# A nanobody against a YugN-like protein from Thermobacillus

The surface covered by this nanobody comprised a short strand near the target's N-terminus, the helix following it, a nearby loop and the C-terminal end. The target was a YugN-like family protein from Thermobacillus. All structures and binding outcomes here were computed, and none came from an assay.

Target sequence: MIIEQSGLNGMTSDLAHLDESAEKLGFVRWQWEYNRATYDLKLEDRSNGDEYFLRISTRAVEGKLESPDAILSIESVYIGKATFPHGLDYESPIPEPILNTAKQRLNELKTLLS

Starting nanobody: QVQLQESGGGLVQPGGSLRLSCAASGRTSSSYRMSWFRQAPGKEREFVAVASRISGKTFYADSVQGRFTVSRDDAKNTVYLQMNSLKPEDTAVYYCAILRINRRGIVERYWGQGTQVTVSS

Predicted starting complex, target first:
Amino acid sequence: MIIEQSGLNGMTSDLAHLDESAEKLGFVRWQWEYNRATYDLKLEDRSNGDEYFLRISTRAVEGKLESPDAILSIESVYIGKATFPHGLDYESPIPEPILNTAKQRLNELKTLLS
Amino acid sequence: QVQLQESGGGLVQPGGSLRLSCAASGRTSSSYRMSWFRQAPGKEREFVAVASRISGKTFYADSVQGRFTVSRDDAKNTVYLQMNSLKPEDTAVYYCAILRINRRGIVERYWGQGTQVTVSS
Repeated sequence: MIIEQSGLNGMTSDLAHLDESAEKLGFVRWQWEYNRATYDLKLEDRSNGDEYFLRISTRAVEGKLESPDAILSIESVYIGKATFPHGLDYESPIPEPILNTAKQRLNELKTLLS
Repeated sequence: QVQLQESGGGLVQPGGSLRLSCAASGRTSSSYRMSWFRQAPGKEREFVAVASRISGKTFYADSVQGRFTVSRDDAKNTVYLQMNSLKPEDTAVYYCAILRINRRGIVERYWGQGTQVTVSS
């Protein structure tokens, strides 16, 4: 599921500030290309043990991702159901409590980055 | 606007120490991050250190880790760079930088004038 109205798309931050702000909210950064990284937040449905990942996709627009001075742009925000072993299912419904928690975390991140 | 004034550069022997200062004036806010960069002759400007205004956490380039220490005096809007165990390869113009987020959420970088550090026998 794409979260199109997150208010984060197109915002930029230096890597150090984005890492710190995202970590404060429980996100973990994953780097899988020289110029792309995602910030992932695991959300658990305690009623059945299902796991969801809120994913913020970023691209370096200045500098290198190994340096805290890199400038990253937020490109998109997704939420999906975790699948074995490492996939995300974007087609399964997102429970309303999970989606509400995700949106709250996104608003908090926007505030920290502003 | 924001203005940056760097000081504390000079000539020092290898193994010596210097302390750089950067004072910010004008509009300062929690959105600004104060950092140090340097540019050696014939090289591109490179990141050195940053202090987070939010958490107080610090980050360093690998080449200076364990030798340089960044600190802040928030009452004076000043950031410091303590440089110890200086090496000839640390010779550069050292720049203070501020990061500002505009109303569109886009980071803009502002530079000071620089201060020369020379490490030589």

Residues are numbered sequentially along each chain, not by an antibody scheme. Every mutation was made in the nanobody, on the best design so far, called the reference.

## 1. Ile54→Val/Ile106→Leu/Arg109→Tyr

The Ile54→Val/Ile106→Leu/Arg109→Tyr variant was predicted to bind far less tightly than the starting design. Ile54 in CDR2 had rested against target His17. In CDR3, Ile106 had grazed target Gly10 and Thr12, and Arg109 had hydrogen-bonded to the backbone of target Asp69. No reliable complex emerged, so the three effects could not be separated.

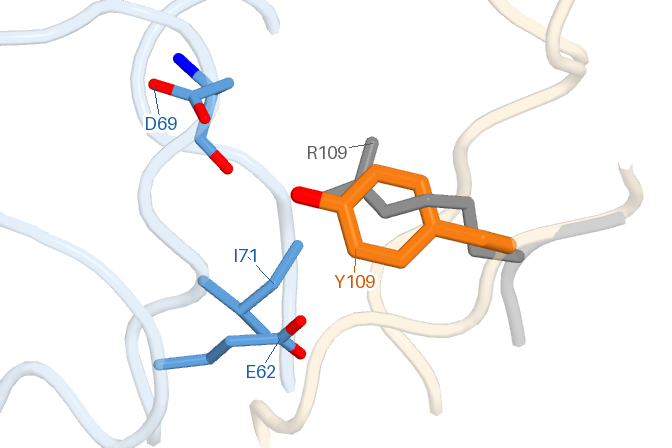
Arg109→Tyr laid onto the reference pose near target Glu62, Asp69 and Ile71, with the old side chain gray, the new one orange and target residues blue. Here and below, any dashes link polar atoms that lie close in one sampled model; the text goes by what most predictions agree on, which may be fewer bonds.

## 2. Phe59→Tyr

Predicted binding under Phe59→Tyr was improved. This CDR2 ring still lay against target Ala16 and Pro68, and its new hydroxyl hydrogen-bonded to target Glu20, while binder Ser52 lost its own bond to that glutamate. Tyrosine probably suited a spot where nonpolar surface bordered a carboxylate. The variant became the reference.

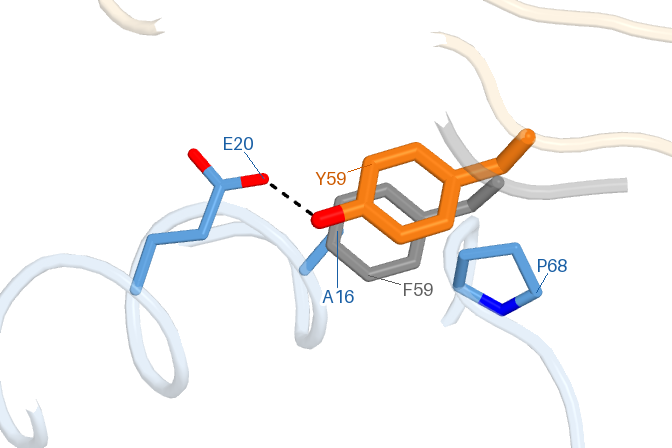
Phe59→Tyr beside target Ala16, Glu20 and Pro68.

## 3. Tyr32→Arg/Ser52→Thr/Ile54→Ala

With Tyr32→Arg/Ser52→Thr/Ile54→Ala in place, modelled binding was much weaker than for the reference. Tyr32 in CDR1 had hydrogen-bonded to target Asp14 and leaned on both Asp14 and His17. Ile54 had also touched His17, whereas Ser52 had no stable partner. The variant had no dependable pose, but removing two hydrophobic side chains from around that histidine was a plausible cost.

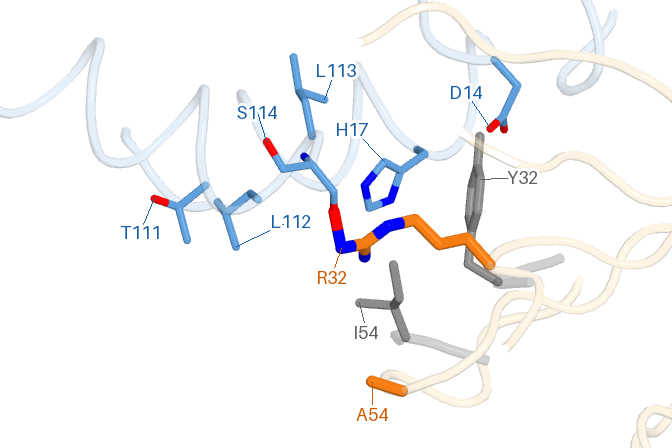
Tyr32→Arg and Ile54→Ala near target Asp14, His17 and residues Thr111 to Ser114.

## 4. Arg33→Leu/Ser55→His/Gly105→Asn

The Arg33→Leu/Ser55→His/Gly105→Asn variant looked like a far worse binder in the predictions, and it could not be placed with confidence. Arg33 in CDR1 had formed a salt bridge with target Asp14, which leucine cannot do. Ser55 in CDR2 had hydrogen-bonded to target Glu20, and Gly105 in CDR3 had paired backbone to backbone with target Thr12. Disturbing any of these might have mattered.

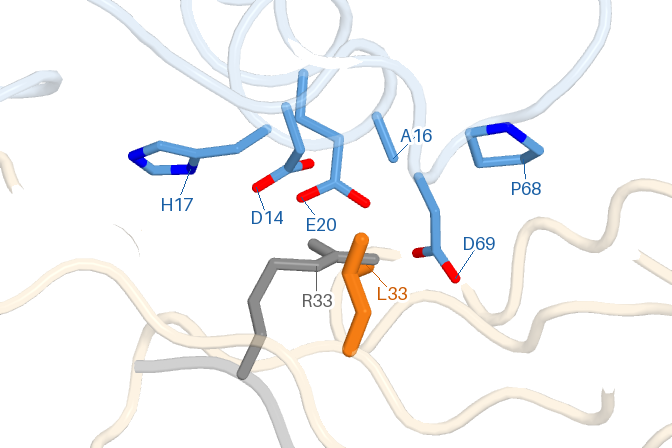
Arg33→Leu near target Asp14, His17, Glu20 and Asp69.

## 5. Tyr59→Asp/Ile101→Leu/Gly105→Asn

For this binder, Tyr59→Asp/Ile101→Leu/Gly105→Asn was predicted to hinder binding severely. Aspartate removed the ring that had covered target Ala16 and Pro68 and probably brought a repelling charge near Glu20. Ile101 in CDR3 had only brushed target Leu113 and Ser114, and the glycine that paired with target Thr12 was again replaced. Without a credible pose, the cause stayed uncertain.

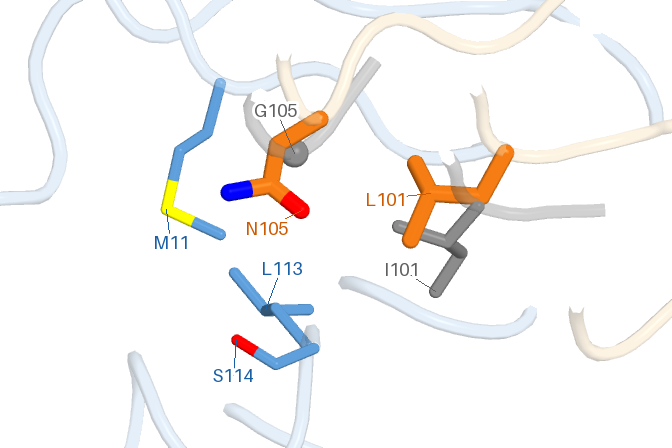
Gly105→Asn and Ile101→Leu near target Met11, Leu113 and Ser114.

## 6. Ile54→Ala/Tyr59→Lys/Leu99→Phe

Taken together, Ile54→Ala/Tyr59→Lys/Leu99→Phe gave a variant expected to bind far less tightly than the reference, with no trustworthy pose. Lysine could in principle pair with target Glu20, but it lacks the flat ring that had lain on Ala16 and Pro68. Alanine shortened the side chain facing target His17, and phenylalanine enlarged the CDR3 residue resting on target Asp14.

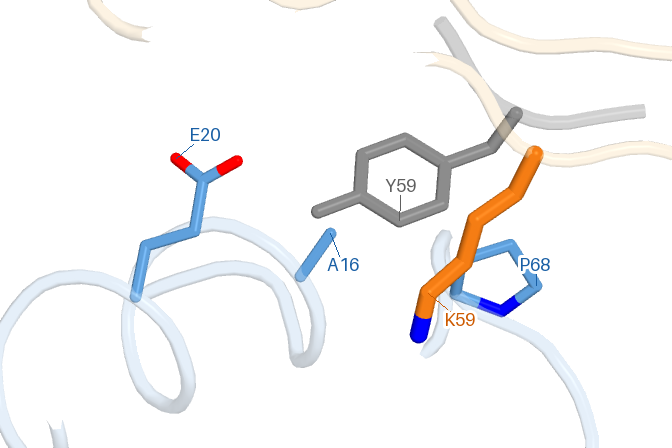
Tyr59→Lys beside target Ala16, Glu20 and Pro68.

## 7. Ser52→Tyr/Lys57→Gly/Gly105→Leu

Computed binding under Ser52→Tyr/Lys57→Gly/Gly105→Leu was badly impaired, and no convincing complex formed. In CDR2, Ser52 had made no lasting contact and Lys57 had only skimmed target Glu20, so little direct contact was at stake. The bulk of tyrosine may have been hard to accommodate, or leucine may have disturbed the backbone pairing with target Thr12.

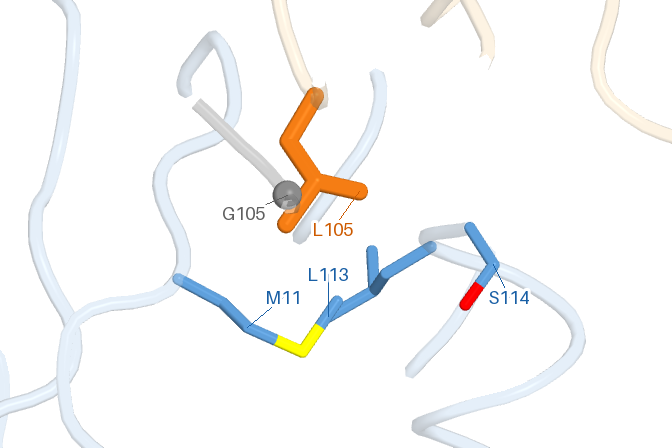
Gly105→Leu near target Met11, Leu113 and Ser114.

## 8. Ile106→Leu

With Ile106→Leu in place, predicted binding was far weaker than for the reference. Ile106 had made only glancing contact with target Gly10 and Thr12, yet its isomer left the nanobody without a reliable pose. The contacts did not explain this. The same mutation was present in variant 1 and might have sufficed for that result too.

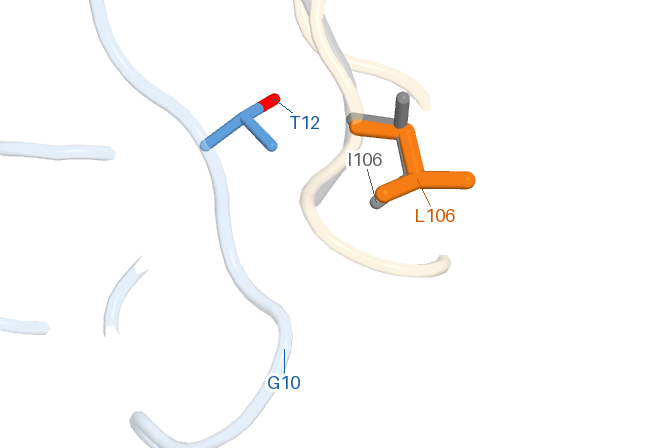
Ile106→Leu beside target Gly10 and Thr12.

## 9. Ser55→Tyr/Tyr59→Met/Gly105→Thr

The Ser55→Tyr/Tyr59→Met/Gly105→Thr variant looked like a much worse binder in the modelling. Ser55 and Tyr59 had both hydrogen-bonded to target Glu20. Methionine has no hydroxyl, and tyrosine at 55 would hold one much farther from the backbone. The glycine opposite target Thr12 also gained a branched side chain. No pose was secure enough to distinguish these possible causes.

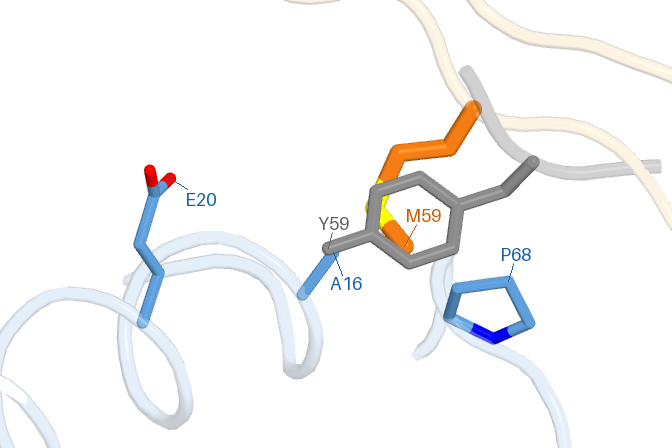
Tyr59→Met beside target Ala16, Glu20 and Pro68.

## 10. Ile54→Leu/Ile101→Val/Ile106→His

Ile54→Leu/Ile101→Val/Ile106→His was predicted to help binding. Where Ile54 had touched only target His17, Leu54 reached along the helix to Glu20 and Ser21 as well. Val101 settled against target Ser114, and His106 hydrogen-bonded to the backbone of target Gly10, a bond neither isoleucine nor leucine side chains can make. Binder Arg33 also gained contact with His17, and Ser52 recovered its bond to Glu20. No single mutation could be credited, and all three were carried forward.

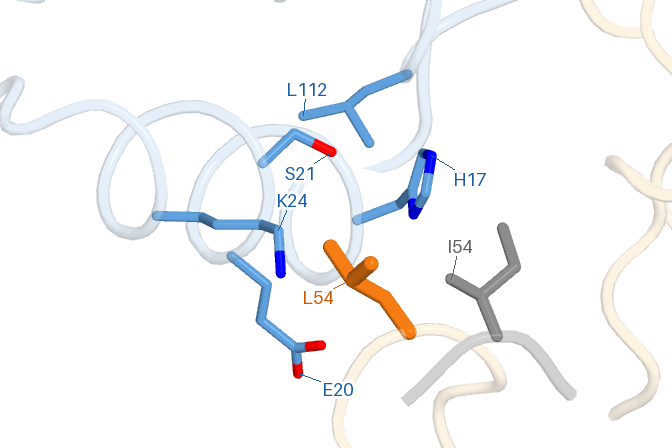
Ile54→Leu beside target His17, Glu20, Ser21, Lys24 and Leu112.

## 11. Ser31→Asn

Taken alone, Ser31→Asn gave a variant predicted to bind more tightly than the reference. Ser31 in CDR1 had lacked a steady partner. Asparagine hydrogen-bonded to target His17 and to the backbone of Leu112 and Ser114. Its longer side chain, able to both donate and accept hydrogen bonds, apparently reached polar groups that serine could not. The mutation was kept.

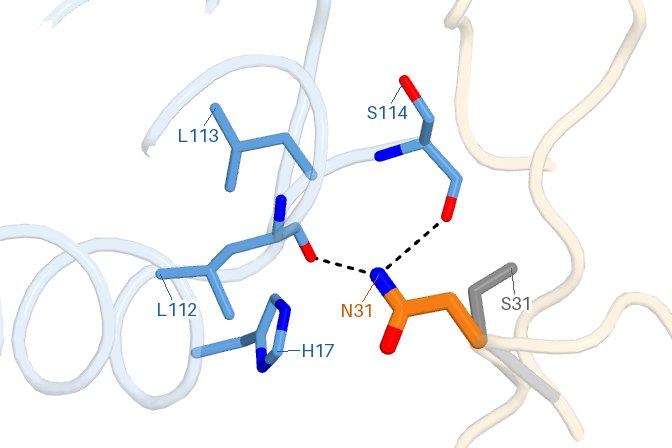
Ser31→Asn near target His17, Leu112, Leu113 and Ser114.

## 12. Val107→Tyr

Predicted binding under Val107→Tyr was greatly impaired. In CDR3, tyrosine retained valine's backbone hydrogen bond to target Thr12 and its contacts with Thr12, Ser13 and Ile71. It added contact and a hydrogen bond with target Asp14, and binder Arg109 gained a salt bridge to target Glu62.

Elsewhere, however, binder Asn31 lost its bond to target His17, Leu54 slipped off His17, and Arg33 no longer packed against Asp14. The large ring may have shifted the nanobody against the helix, so that local gains came at the expense of overall fit.

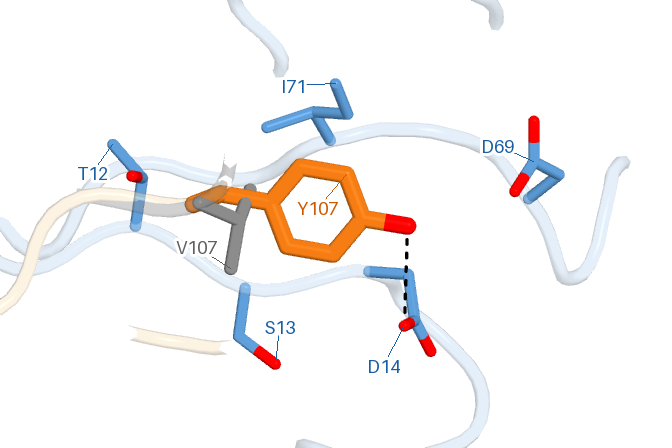
Val107→Tyr among target Thr12, Ser13, Asp14, Asp69 and Ile71.

## 13. Ser29→Gly/Lys57→Arg/Arg100→Val

With Ser29→Gly/Lys57→Arg/Arg100→Val in place, computed binding was stronger than for the reference. Positions 29 in CDR1 and 100 in CDR3 had no steady target contact before or after. Arg57 formed a salt bridge with target Glu23, whereas lysine had merely skimmed Glu20. The longer reach of arginine was a plausible contributor, though it was not isolated.

Binder Leu99 gained contact with target Ile71, and Arg109 bridged to target Glu62. The Asn31 bond to target His17 and the Arg33 packing on target Asp14 were lost, as in variant 12, so those two losses alone probably did not explain that result. This variant became the reference.

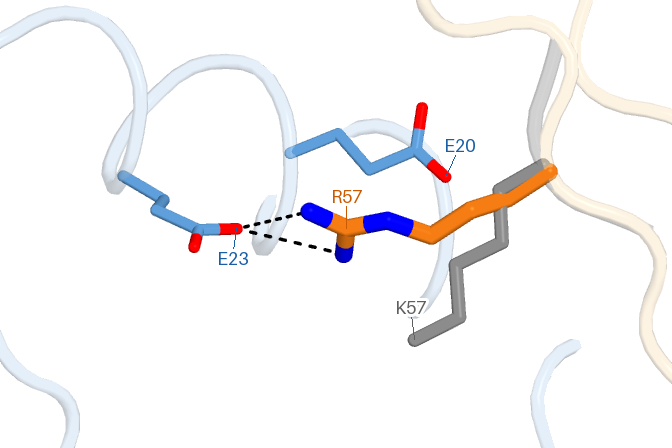
Lys57→Arg near target Glu20 and Glu23.

## 14. Asn31→Met/Val107→Tyr/Arg109→His

The Asn31→Met/Val107→Tyr/Arg109→His variant looked like a far worse binder by prediction and had no dependable pose. Methionine could not replace the asparagine's bonds to the backbone of target Leu112 and Ser114. Histidine, shorter and mostly uncharged, was unlikely to preserve the arginine's links to target Glu62 and Asp69. Tyr107 had already been unfavorable on its own.

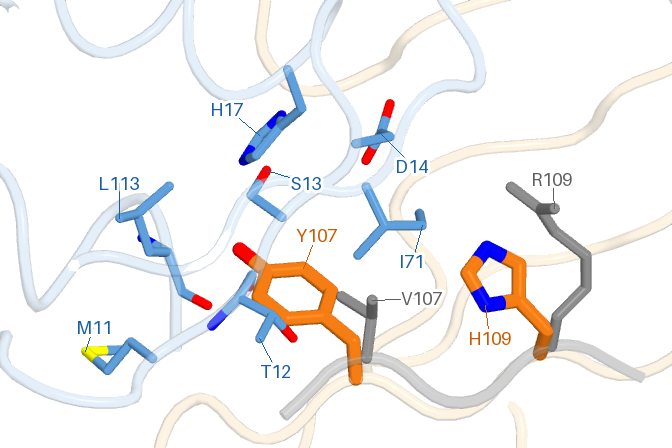
Val107→Tyr and Arg109→His laid onto the reference pose near target Thr12, Ser13, Asp14 and Ile71.

## 15. Leu99→Tyr

For this binder, Leu99→Tyr was expected to hinder binding. Tyrosine touched the same target residues as leucine, Asp14 and Ile71, and gained no hydrogen bond, while binder Arg109 lost its bond to the backbone of target Asp69. The extra bulk may have nudged neighboring CDR3 residues out of place, so leucine stayed.

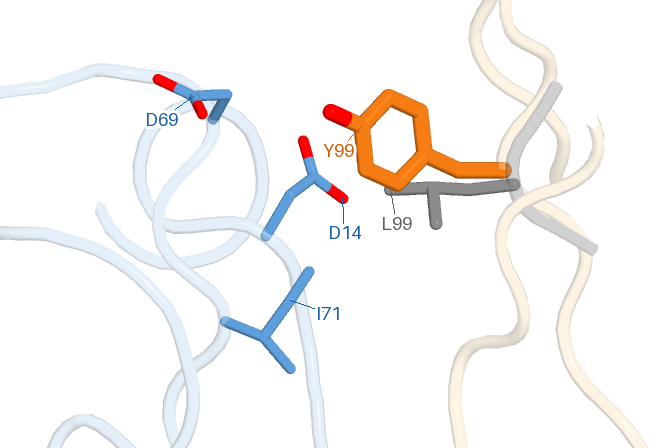
Leu99→Tyr near target Asp14, Asp69 and Ile71.

## 16. Arg33→Lys/Ser52→Lys/Gly105→Asn

The Arg33→Lys/Ser52→Lys/Gly105→Asn variant was predicted to bind far less tightly than the reference, and its placement was unreliable. Lys33 kept the charge but not the flat guanidinium of the arginine, which had bridged to target Asp14 and lain against His17. Lys52 put a long chain where a short one had bonded to target Glu20, and Gly105, the partner of target Thr12, was replaced. Charges complementary to the acidic surface were not enough in this combination.

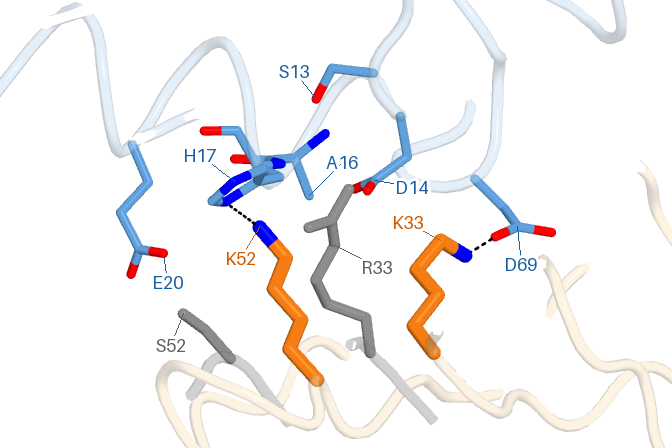
Arg33→Lys and Ser52→Lys near target Asp14, Ala16, His17 and Glu20.

## 17. Asn31→Phe/Leu54→Tyr/Tyr59→Gln

Modelled binding under Asn31→Phe/Leu54→Tyr/Tyr59→Gln was severely impaired, with no well-defined complex. Phenylalanine removed the amide that had bonded to the target's C-terminal backbone, and tyrosine enlarged the side chain fitted against target His17, Glu20 and Ser21. Glutamine might still bond to Glu20, but it offered no ring for target Ala16 and Pro68. Any of the three could have contributed.

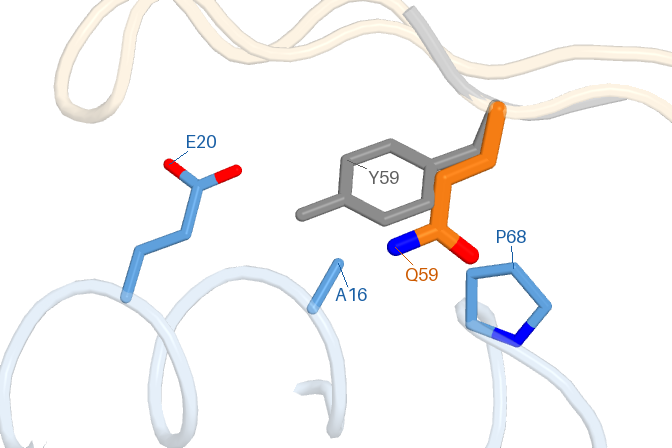
Tyr59→Gln laid onto the reference pose beside target Ala16, Glu20 and Pro68.

## The best design and what the target favored

Variant 13 was the best overall, with a confidently modelled interface and far better predicted binding than the start. It carried Ser29→Gly/Ser31→Asn/Ile54→Leu/Lys57→Arg/Phe59→Tyr/Arg100→Val/Ile101→Val/Ile106→His.

Final nanobody: QVQLQESGGGLVQPGGSLRLSCAASGRTGSNYRMSWFRQAPGKEREFVAVASRLSGRTYYADSVQGRFTVSRDDAKNTVYLQMNSLKPEDTAVYYCAILVVNRRGHVERYWGQGTQVTVSS

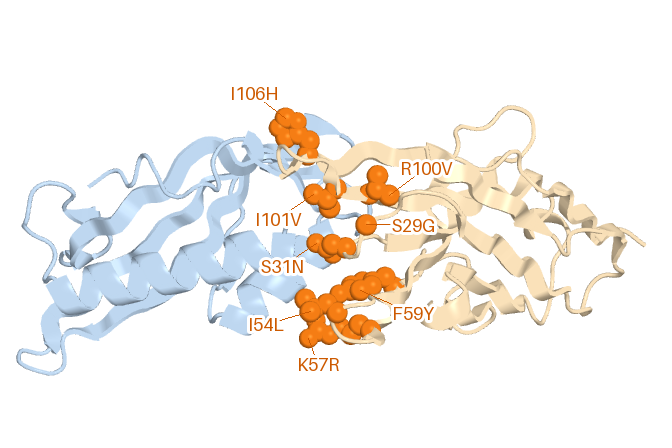
The final complex, with the target pale blue, the nanobody pale orange and the side chains that differ from the start as orange spheres.

The predictions favored a binder that met the target's acidic residues with arginines: Arg33 for Asp14, Arg57 for Glu23 and Arg109 for Glu62. Target Glu20 accepted hydroxyls from binder Ser52, Ser55 and Tyr59. The Tyr59 ring covered target Ala16 and Pro68, beside the framework residues Phe37 and Phe47 on the Pro68–Asp69 loop.

Exposed target backbone favored hydrogen-bonding partners: binder Asn31 at the C-terminus, His106 at Gly10, and the main chain of Gly105 and Val107 at Thr12. Moderate aliphatic side chains suited binder positions 54, 99, 101 and 107. Of the favorable changes, only Tyr59 and Asn31 were tested singly.

The predictions argued most directly against tyrosine at binder positions 99 and 107 and leucine at 106. Replacing Gly105 or Arg33, or removing the ring at 59, always accompanied a large predicted loss, but only alongside other mutations, so the case for keeping those residues was suggestive rather than conclusive.